# Swapping side chains on a minibinder for a bacterial HPt domain

The target is a bacterial HPt domain-containing protein.

Target sequence: MNNKQNSPNNMDANPKKYRLQAHAHLKRELSMDDEQVINVLGTLSVPLKASLQSVEKAYKEQDLKATATTAHSLKGALLNLGLDELAELAKTIEQTSATGERVTHVKRLVYLQEALHHIIREED

Starting minibinder: SEETKKRLIELIIELLDLVRLPPGEYSEESLREAREKYERVRRIAEGSEDKKIKDRFLFIAEALYEEFLEKYAEAKAQ

The two are predicted to dock like this:
Amino acid sequence: MNNKQNSPNNMDANPKKYRLQAHAHLKRELSMDDEQVINVLGTLSVPLKASLQSVEKAYKEQDLKATATTAHSLKGALLNLGLDELAELAKTIEQTSATGERVTHVKRLVYLQEALHHIIREED
Amino acid sequence: SEETKKRLIELIIELLDLVRLPPGEYSEESLREAREKYERVRRIAEGSEDKKIKDRFLFIAEALYEEFLEKYAEAKAQ
């Protein structure tokens, strides 16, 4: 039985695919060449990393309200990059934190951190 | 609208060109240009009824303008 193929929070994908998705999204949305998109992604890495760090800080402090608020902002940033699968992870963090439910997000946060590392770095 | 989006894209490209200036070409003129283009993006995007256009282009423009300001400050510190 493979529930991963039907899960909205799929965390088994190769995180390098998200750089390709963000690149294609920006190239299409901004009518830029590949070099221009690489530069824009580098520029956007700063606020994107800061947004994830804000979620991580709020989560480590067990501040559910701040976790929901910062996760909402991260979700928006990910949607602006066309990263719908990653935005679903942030949405899950937002929604469960807003309900006051105690839900562990360590795996989601680690996956988001790994994905953003590959989005930001010009590897391969 | 499509015309509004095209205008925003042109301004974003111009901001990117300013961010990519060679180190010796950061000047008070380039600062005025970057500030002016950023403010035009803000006016057009904030005047848009399309929330996605507003959020998307402001997110990108703010990041580009902040990077420009950092590079400008570095060039003047040298």

Every structure and outcome below was predicted by computer, and none has been checked at the bench.

## Mutant 1

The first mutant combined p.Ala63Asp and p.Leu64Ala, and was predicted to bind far more weakly than the starting design, our initial incumbent. Both residues had rested on target Thr43 from the binder's third helix, with Ala63 also touching Pro47. No reliable pose emerged. Putting a charge beside proline while trimming a leucine may have spoiled this patch.

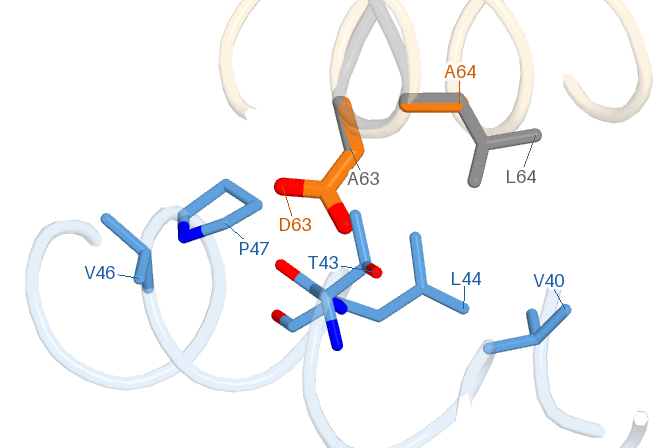
p.Ala63Asp and p.Leu64Ala overlaid on the earlier pose near target Thr43 and Pro47, with old side chains gray, new ones orange and target residues blue. Here and below, any dashes link polar atoms that lie close in one sampled model; some don't hold up in repeat predictions, and the text doesn't count them.

## Mutant 2

What p.Arg20Gln, p.Arg56Tyr, p.Phe57Thr and p.Glu67Leu did to predicted binding was weaken it sharply. In the incumbent, Arg20 and Arg56 had formed salt bridges with target Glu35 and Glu29, Phe57 had leaned on Leu30, and Glu67 had hydrogen-bonded to Thr43. The mutant could not be placed with confidence, and no single swap could be blamed.

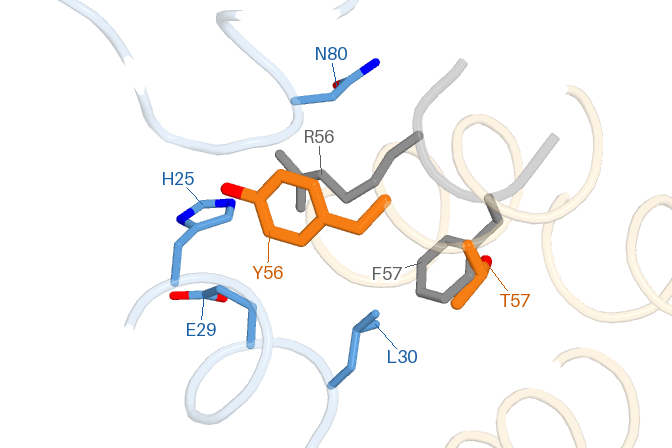
p.Arg56Tyr and p.Phe57Thr beside target Glu29 and Leu30.

## Mutant 3

With p.Leu16Ala and p.Ala63Leu introduced, predicted affinity fell. Leu16, on the first helix, had covered target Met32, Gln36 and Val40, whereas alanine met only Thr43. Leu63 kept target Pro47 and traded Thr43 for Leu44. The binder shifted, and its Lys5 lost a salt bridge to target Glu29. Shrinking one helix's side chain while enlarging the other's may have tilted it.

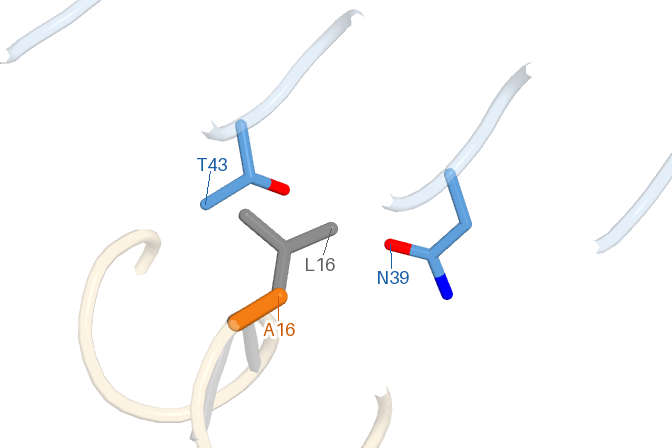
p.Leu16Ala near target Asn39 and Thr43, with the old binder overlaid on the new pose.

## Mutant 4

The pair p.Lys5Arg and p.Asp55Ser seemed favorable to modelled binding, and the mutant became the incumbent. Where Lys5 had bridged to the side chain of target Glu29, Arg5 hydrogen-bonded to its backbone. Asp55 had only grazed target Asn80, but Ser55 made a hydrogen bond with it. Either new bond could have helped, as could removing an acid from a face that approached an acidic target residue.

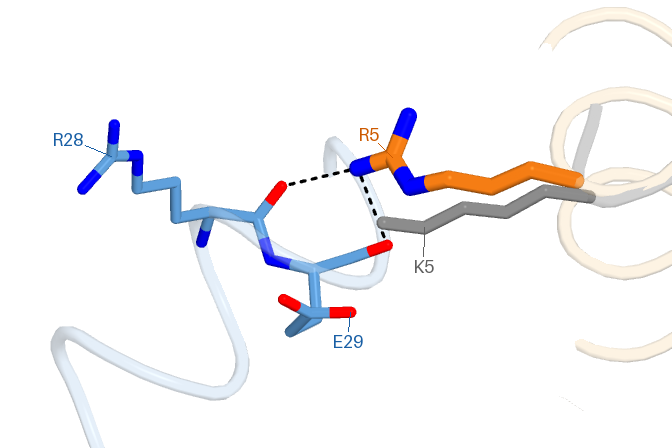
p.Lys5Arg beside target Arg28 and Glu29.

## Mutant 5

Next came the p.Arg56Ala, p.Phe59Trp variant, whose predicted binding was stronger than the incumbent's. Both swaps were carried forward. Ala56 still touched target Asn80 but gave up the salt bridge to Glu29. Trp59 retained phenylalanine's contacts with target Leu44, Pro47, Ala77 and Asn80, and also reached Leu81. The larger ring plausibly filled this mostly nonpolar pocket better, though it was not tested alone.

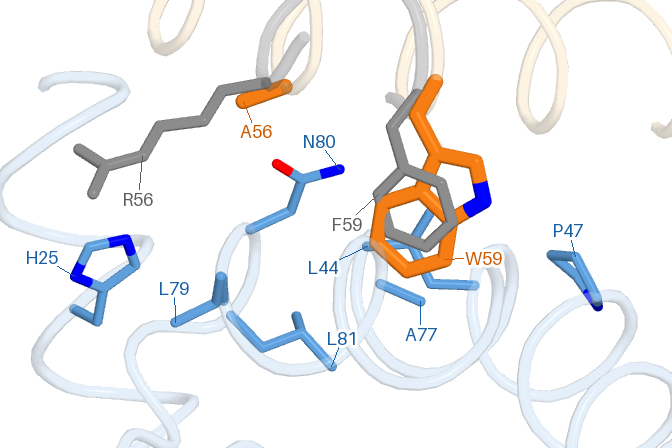
p.Phe59Trp and p.Arg56Ala among target Leu44, Pro47, Ala77, Asn80 and Leu81.

## Mutant 6

Predicted binding by the p.Arg5Met, p.Leu16Val, p.Arg20Val, p.Ile60Val variant trailed the incumbent's by a wide margin, with no trustworthy pose. The discarded arginines had paired with target Glu29 and Glu35. Leu16 had covered the target around Val40, and Ile60 had spanned Leu30 and Leu44. Losing positive charge and nonpolar reach together was probably too much.

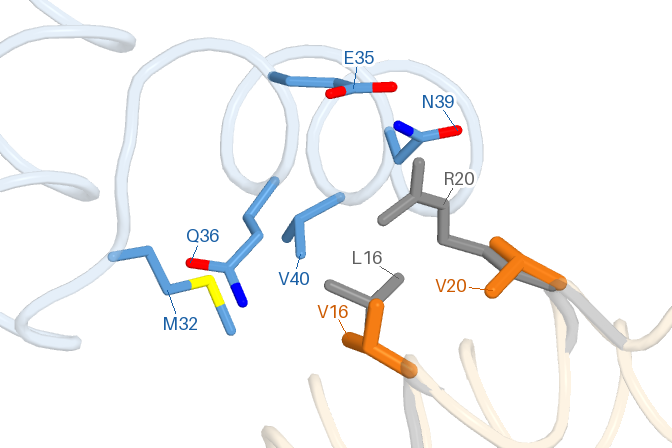
p.Leu16Val and p.Arg20Val overlaid on the earlier pose near target Met32, Glu35 and Val40.

## Mutant 7

This mutant carried p.Leu64Arg and p.Glu67Arg, and was computed to bind much more weakly than the incumbent. Both original side chains had lain against target Thr43, with Glu67 also hydrogen-bonding to it. No convincing complex formed. Arginine is long and costly to bury, and a pair may have been a poor match for a small, neutral threonine.

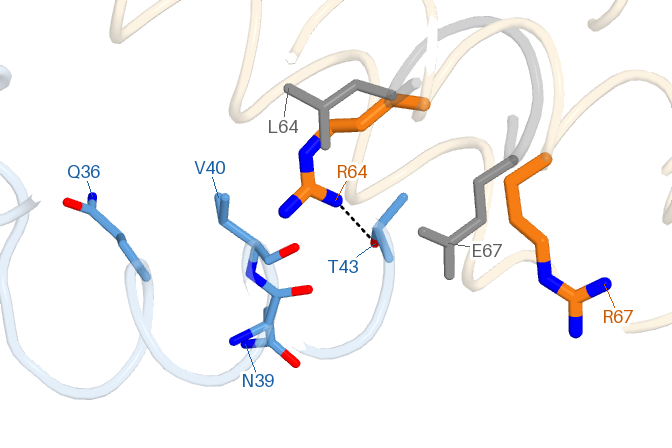
p.Leu64Arg and p.Glu67Arg near target Asn39, Val40 and Thr43.

## Mutant 8

The effect of p.Leu16Phe and p.Leu64Gly on predicted binding was to weaken it greatly. Phe16 kept target Val40 and picked up Thr43, but left Met32 and Gln36. Gly64 lost leucine's contact with Thr43, and glycine also tends to destabilize helices. The binder slid so that its first helix met target Ser31, pulling Ile9 off Leu30 and Ile13 off Met32.

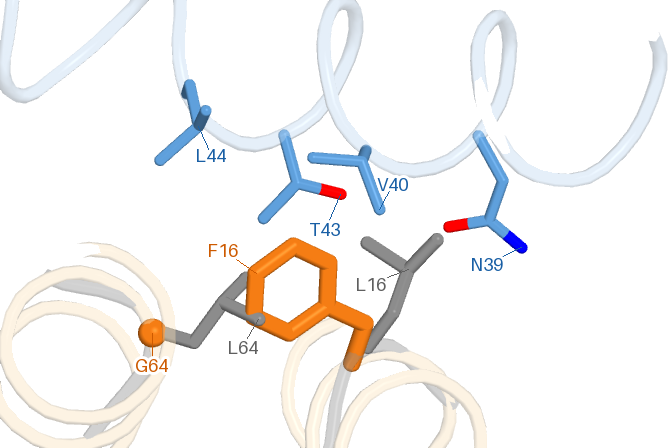
p.Leu16Phe and p.Leu64Gly near target Val40 and Thr43, with the old binder overlaid on the new pose.

## Mutant 9

Once p.Arg20Ile and p.Ala63Leu were in place, predicted affinity dropped steeply. Ile20 stayed against target Asn39 but could not replace the salt bridge to Glu35. Leu63 pressed on target Leu44 and Pro47, which alanine had only brushed. Meanwhile, binder Ile60 lost Leu44, and the hydrogen bonds from Ser55 and Glu67 disappeared. The extra bulk may have propped the third helix away from the target.

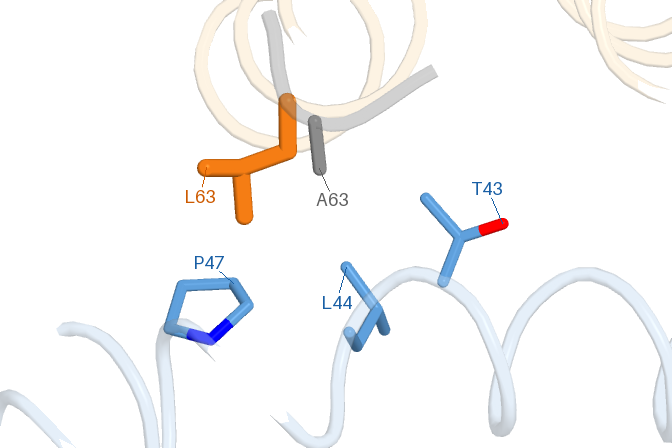
p.Ala63Leu beside target Thr43, Leu44 and Pro47.

## Mutant 10

Together, p.Ile9Ser, p.Leu16Val, p.Phe57Met and p.Glu67Leu appeared unfavorable to modelled binding. Ser9 and Met57 both kept target Leu30, and the serine added a bond to its backbone and contact with Met32. Val16 exchanged target Met32 and Gln36 for Thr43, while Leu67 abandoned the Thr43 hydrogen bond for contact with Val46. Binder Arg20 also lost its bridge to Glu35. The new contacts apparently did not repay these losses.

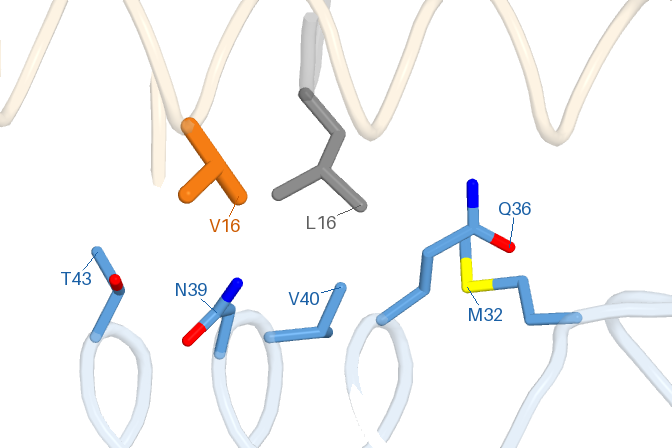
p.Leu16Val among target Met32, Gln36, Val40 and Thr43.

## Mutant 11

For the p.Phe57Ile, p.Ile60Arg variant, predicted binding was far weaker than the incumbent's, and its position on the target was uncertain. Phe57 and Ile60 had shared target Leu30, with Ile60 also touching Leu44. A charged group between leucines would have no obvious partner, which made Arg60 the likelier culprit, although losing the aromatic ring may have mattered too.

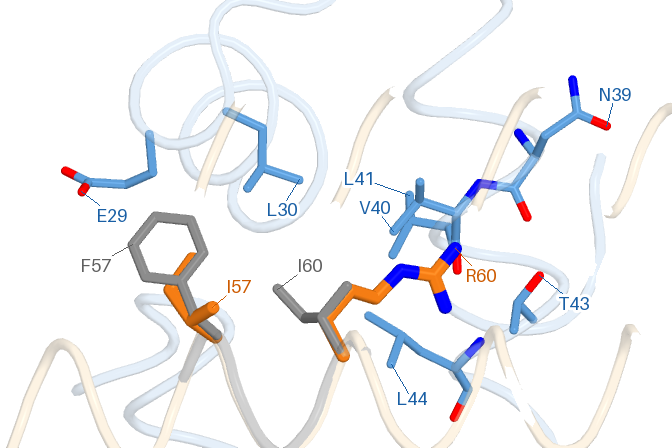
p.Ile60Arg and p.Phe57Ile overlaid on the earlier pose near target Leu30 and Leu44.

## Mutant 12

Predicted binding by the p.Ile53Leu, p.Ser55Asn, p.Ala56Lys, p.Ala63Ser variant surpassed the incumbent's, and all four swaps were kept. Ala56 had touched only target Asn80. Lys56 hydrogen-bonded to His25, restored a salt bridge to Glu29, and bonded to Asn80 through its backbone. A flexible, positive side chain suited this polar corner and probably drove the gain, though it was not isolated.

Position 53 still made no lasting target contact, Ser63 touched as lightly as alanine had, and Asn55 lost serine's hydrogen bond to Asn80. Elsewhere, binder Ile12 gained target Leu30, while Arg5 lost its bond to the Glu29 backbone.

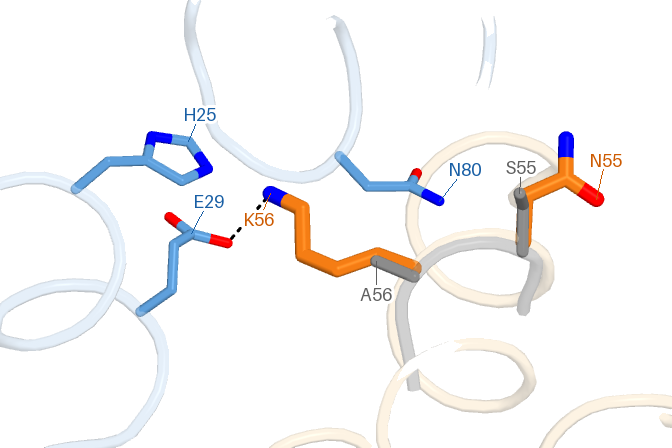
p.Ala56Lys and p.Ser55Asn beside target His25, Glu29 and Asn80.

## Mutant 13

The next mutant bore p.Leu16Arg, p.Arg20Lys, p.Lys56His and p.Phe57Val, and was expected to bind far more weakly than the incumbent. It docked differently. Arg16 left its largely nonpolar patch for target Thr43 and the Gly42 backbone, and Lys20 lost Glu35. His56 met target Leu30 and the Asn80 backbone but gave up His25 and Glu29, while Val57 lost steady contact altogether.

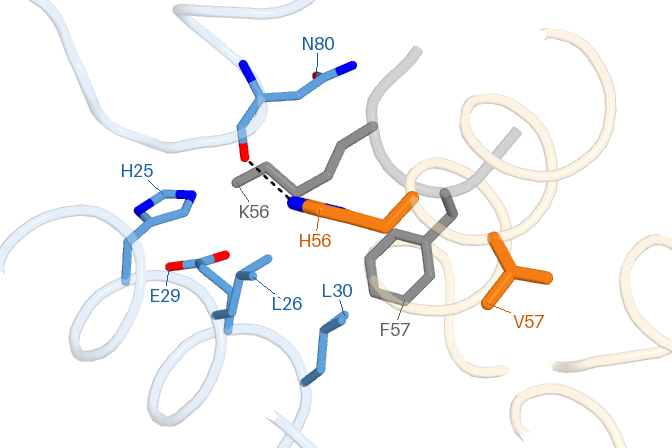
p.Lys56His and p.Phe57Val near target His25, Glu29, Leu30 and Asn80.

## Mutant 14

What p.Ile9Glu, p.Arg20Lys, p.Lys56Glu and p.Leu64Tyr did to computed binding was weaken it severely, leaving no dependable pose. In the incumbent's arrangement, Glu9 would have faced nonpolar target Leu30, and Glu56 would have faced the like-charged Glu29. Both looked unfavorable, but altering the residues that had met target Glu35 and Thr43 could also have contributed.

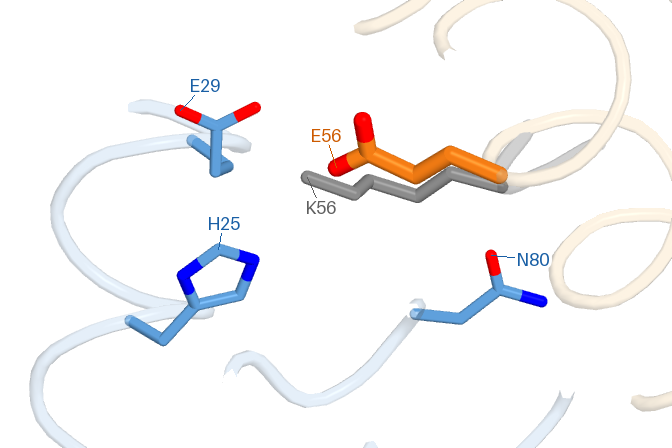
p.Lys56Glu overlaid on the earlier pose near target His25, Glu29 and Asn80.

## Mutant 15

With p.Ile9Lys and p.Trp59Val introduced, predicted affinity fell a long way. Lys9 kept target Leu30 and added a hydrogen bond to Ser31. Val59, however, only skimmed target Leu44 and Asn80, leaving Pro47, Ala77 and Leu81 behind. Binder Lys56 also lost its salt bridge to Glu29. Vacating the tryptophan's pocket was the likeliest cause.

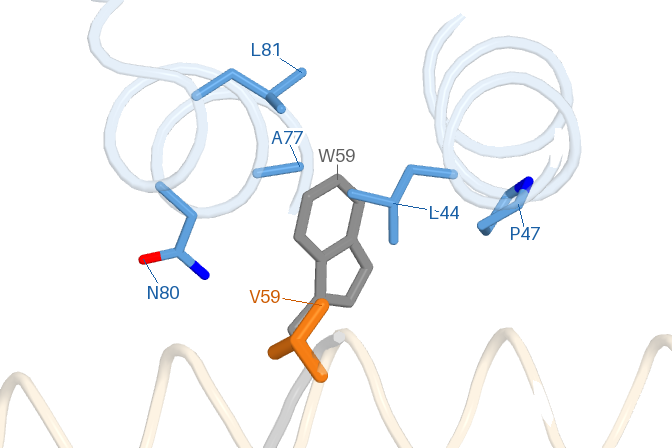
p.Trp59Val among target Leu44, Pro47, Ala77, Asn80 and Leu81.

## Mutant 16

The set p.Ile13Ser, p.Arg20Glu, p.Lys56Arg and p.Glu67Ser seemed highly unfavorable to predicted binding. Ser13 and Ser67 hardly reached target Met32 and Thr43, which their longer predecessors had held. Glu20 hydrogen-bonded to target Asn39 but no longer paired with Glu35, an acid it would tend to repel. Arg56 preserved the bridge to target Glu29, yet lost His25 and the backbone bond to Asn80.

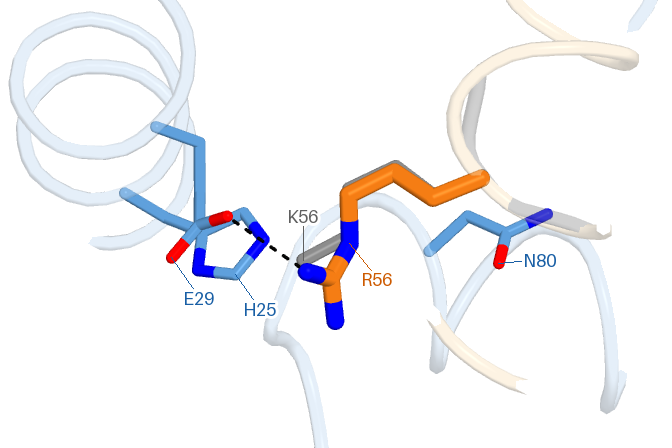
p.Lys56Arg beside target His25, Glu29 and Asn80.

## Mutant 17

In the p.Ile12Asp, p.Lys56His variant, modelled binding was much weaker than the incumbent's. The binder adopted another pose, with Asp12 against target Thr43 instead of Leu30. His56 touched Leu30 and retained none of lysine's polar bonds. Histidine is shorter and usually neutral, so it was probably a poor partner for target Glu29, while aspartate was ill suited to a leucine surface.

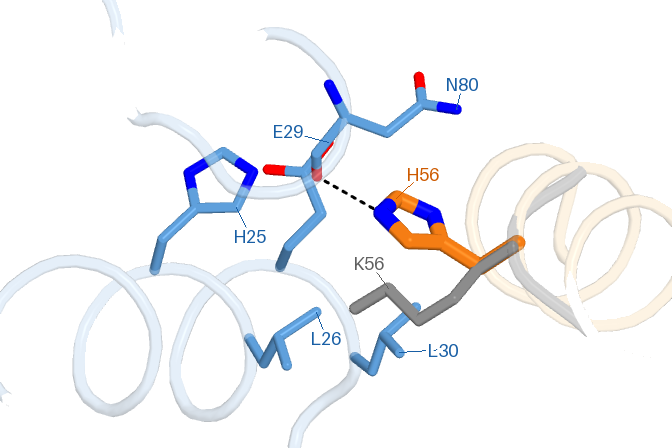
p.Lys56His near target His25, Glu29 and Leu30, with the old binder overlaid on the new pose.

## Mutant 18

Predicted binding by the p.Ile60Leu, p.Leu64Lys variant lagged far behind the incumbent's, and no credible pose was found. Ile60 had lain across target Leu30 and Leu44, and Leu64 against Thr43. Leucine changed the shape at 60 but kept it nonpolar, so the charge at 64 was the more obvious suspect, echoing the arginine in mutant 7.

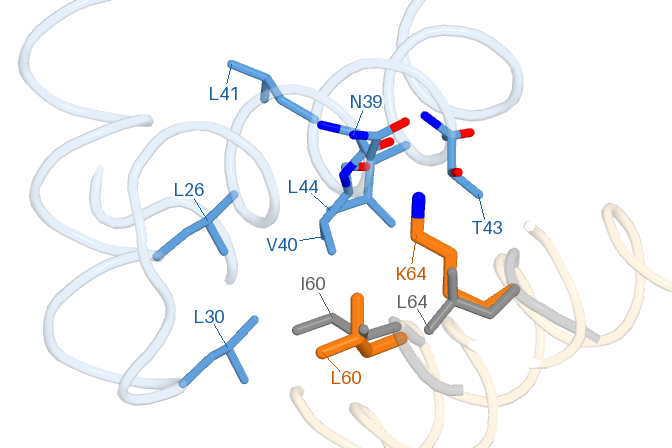
p.Ile60Leu and p.Leu64Lys overlaid on the earlier pose near target Leu30, Thr43 and Leu44.

## The best design and what the target wants

Mutant 12 was the best overall, with a confidently modelled interface and far stronger predicted binding than the start. Its net changes were p.Lys5Arg, p.Ile53Leu, p.Asp55Asn, p.Arg56Lys, p.Phe59Trp and p.Ala63Ser.

Final sequence: SEETRKRLIELIIELLDLVRLPPGEYSEESLREAREKYERVRRIAEGSEDKKLKNKFLWIAESLYEEFLEKYAEAKAQ

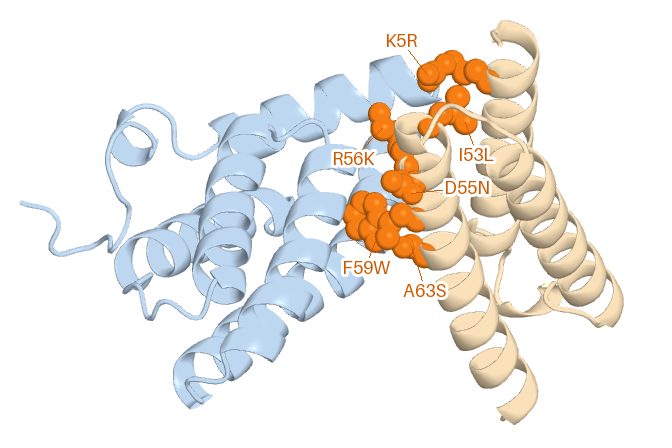
The final complex, with the target pale blue, the binder pale orange and side chains changed from the start as orange spheres.

Because swaps always came in groups, the preferences at single positions were inferred. The predictions favored a nonpolar center, with binder Ile9, Ile12, Phe57 and Ile60 around target Leu30, Ile13 and Leu16 over Met32, and Leu64 on Thr43. They also favored a large aromatic at 59, where tryptophan stretched from target Leu44 and Pro47 to Leu81.

Around that center, the preferred designs had Arg5 and Lys56 facing target Glu29, Arg20 facing Glu35, Glu67 bonding to Thr43, and a small residue at 63. The predictions argued against shrinking or charging the nonpolar center, adding bulk at 63, and placing acids opposite the target's glutamates.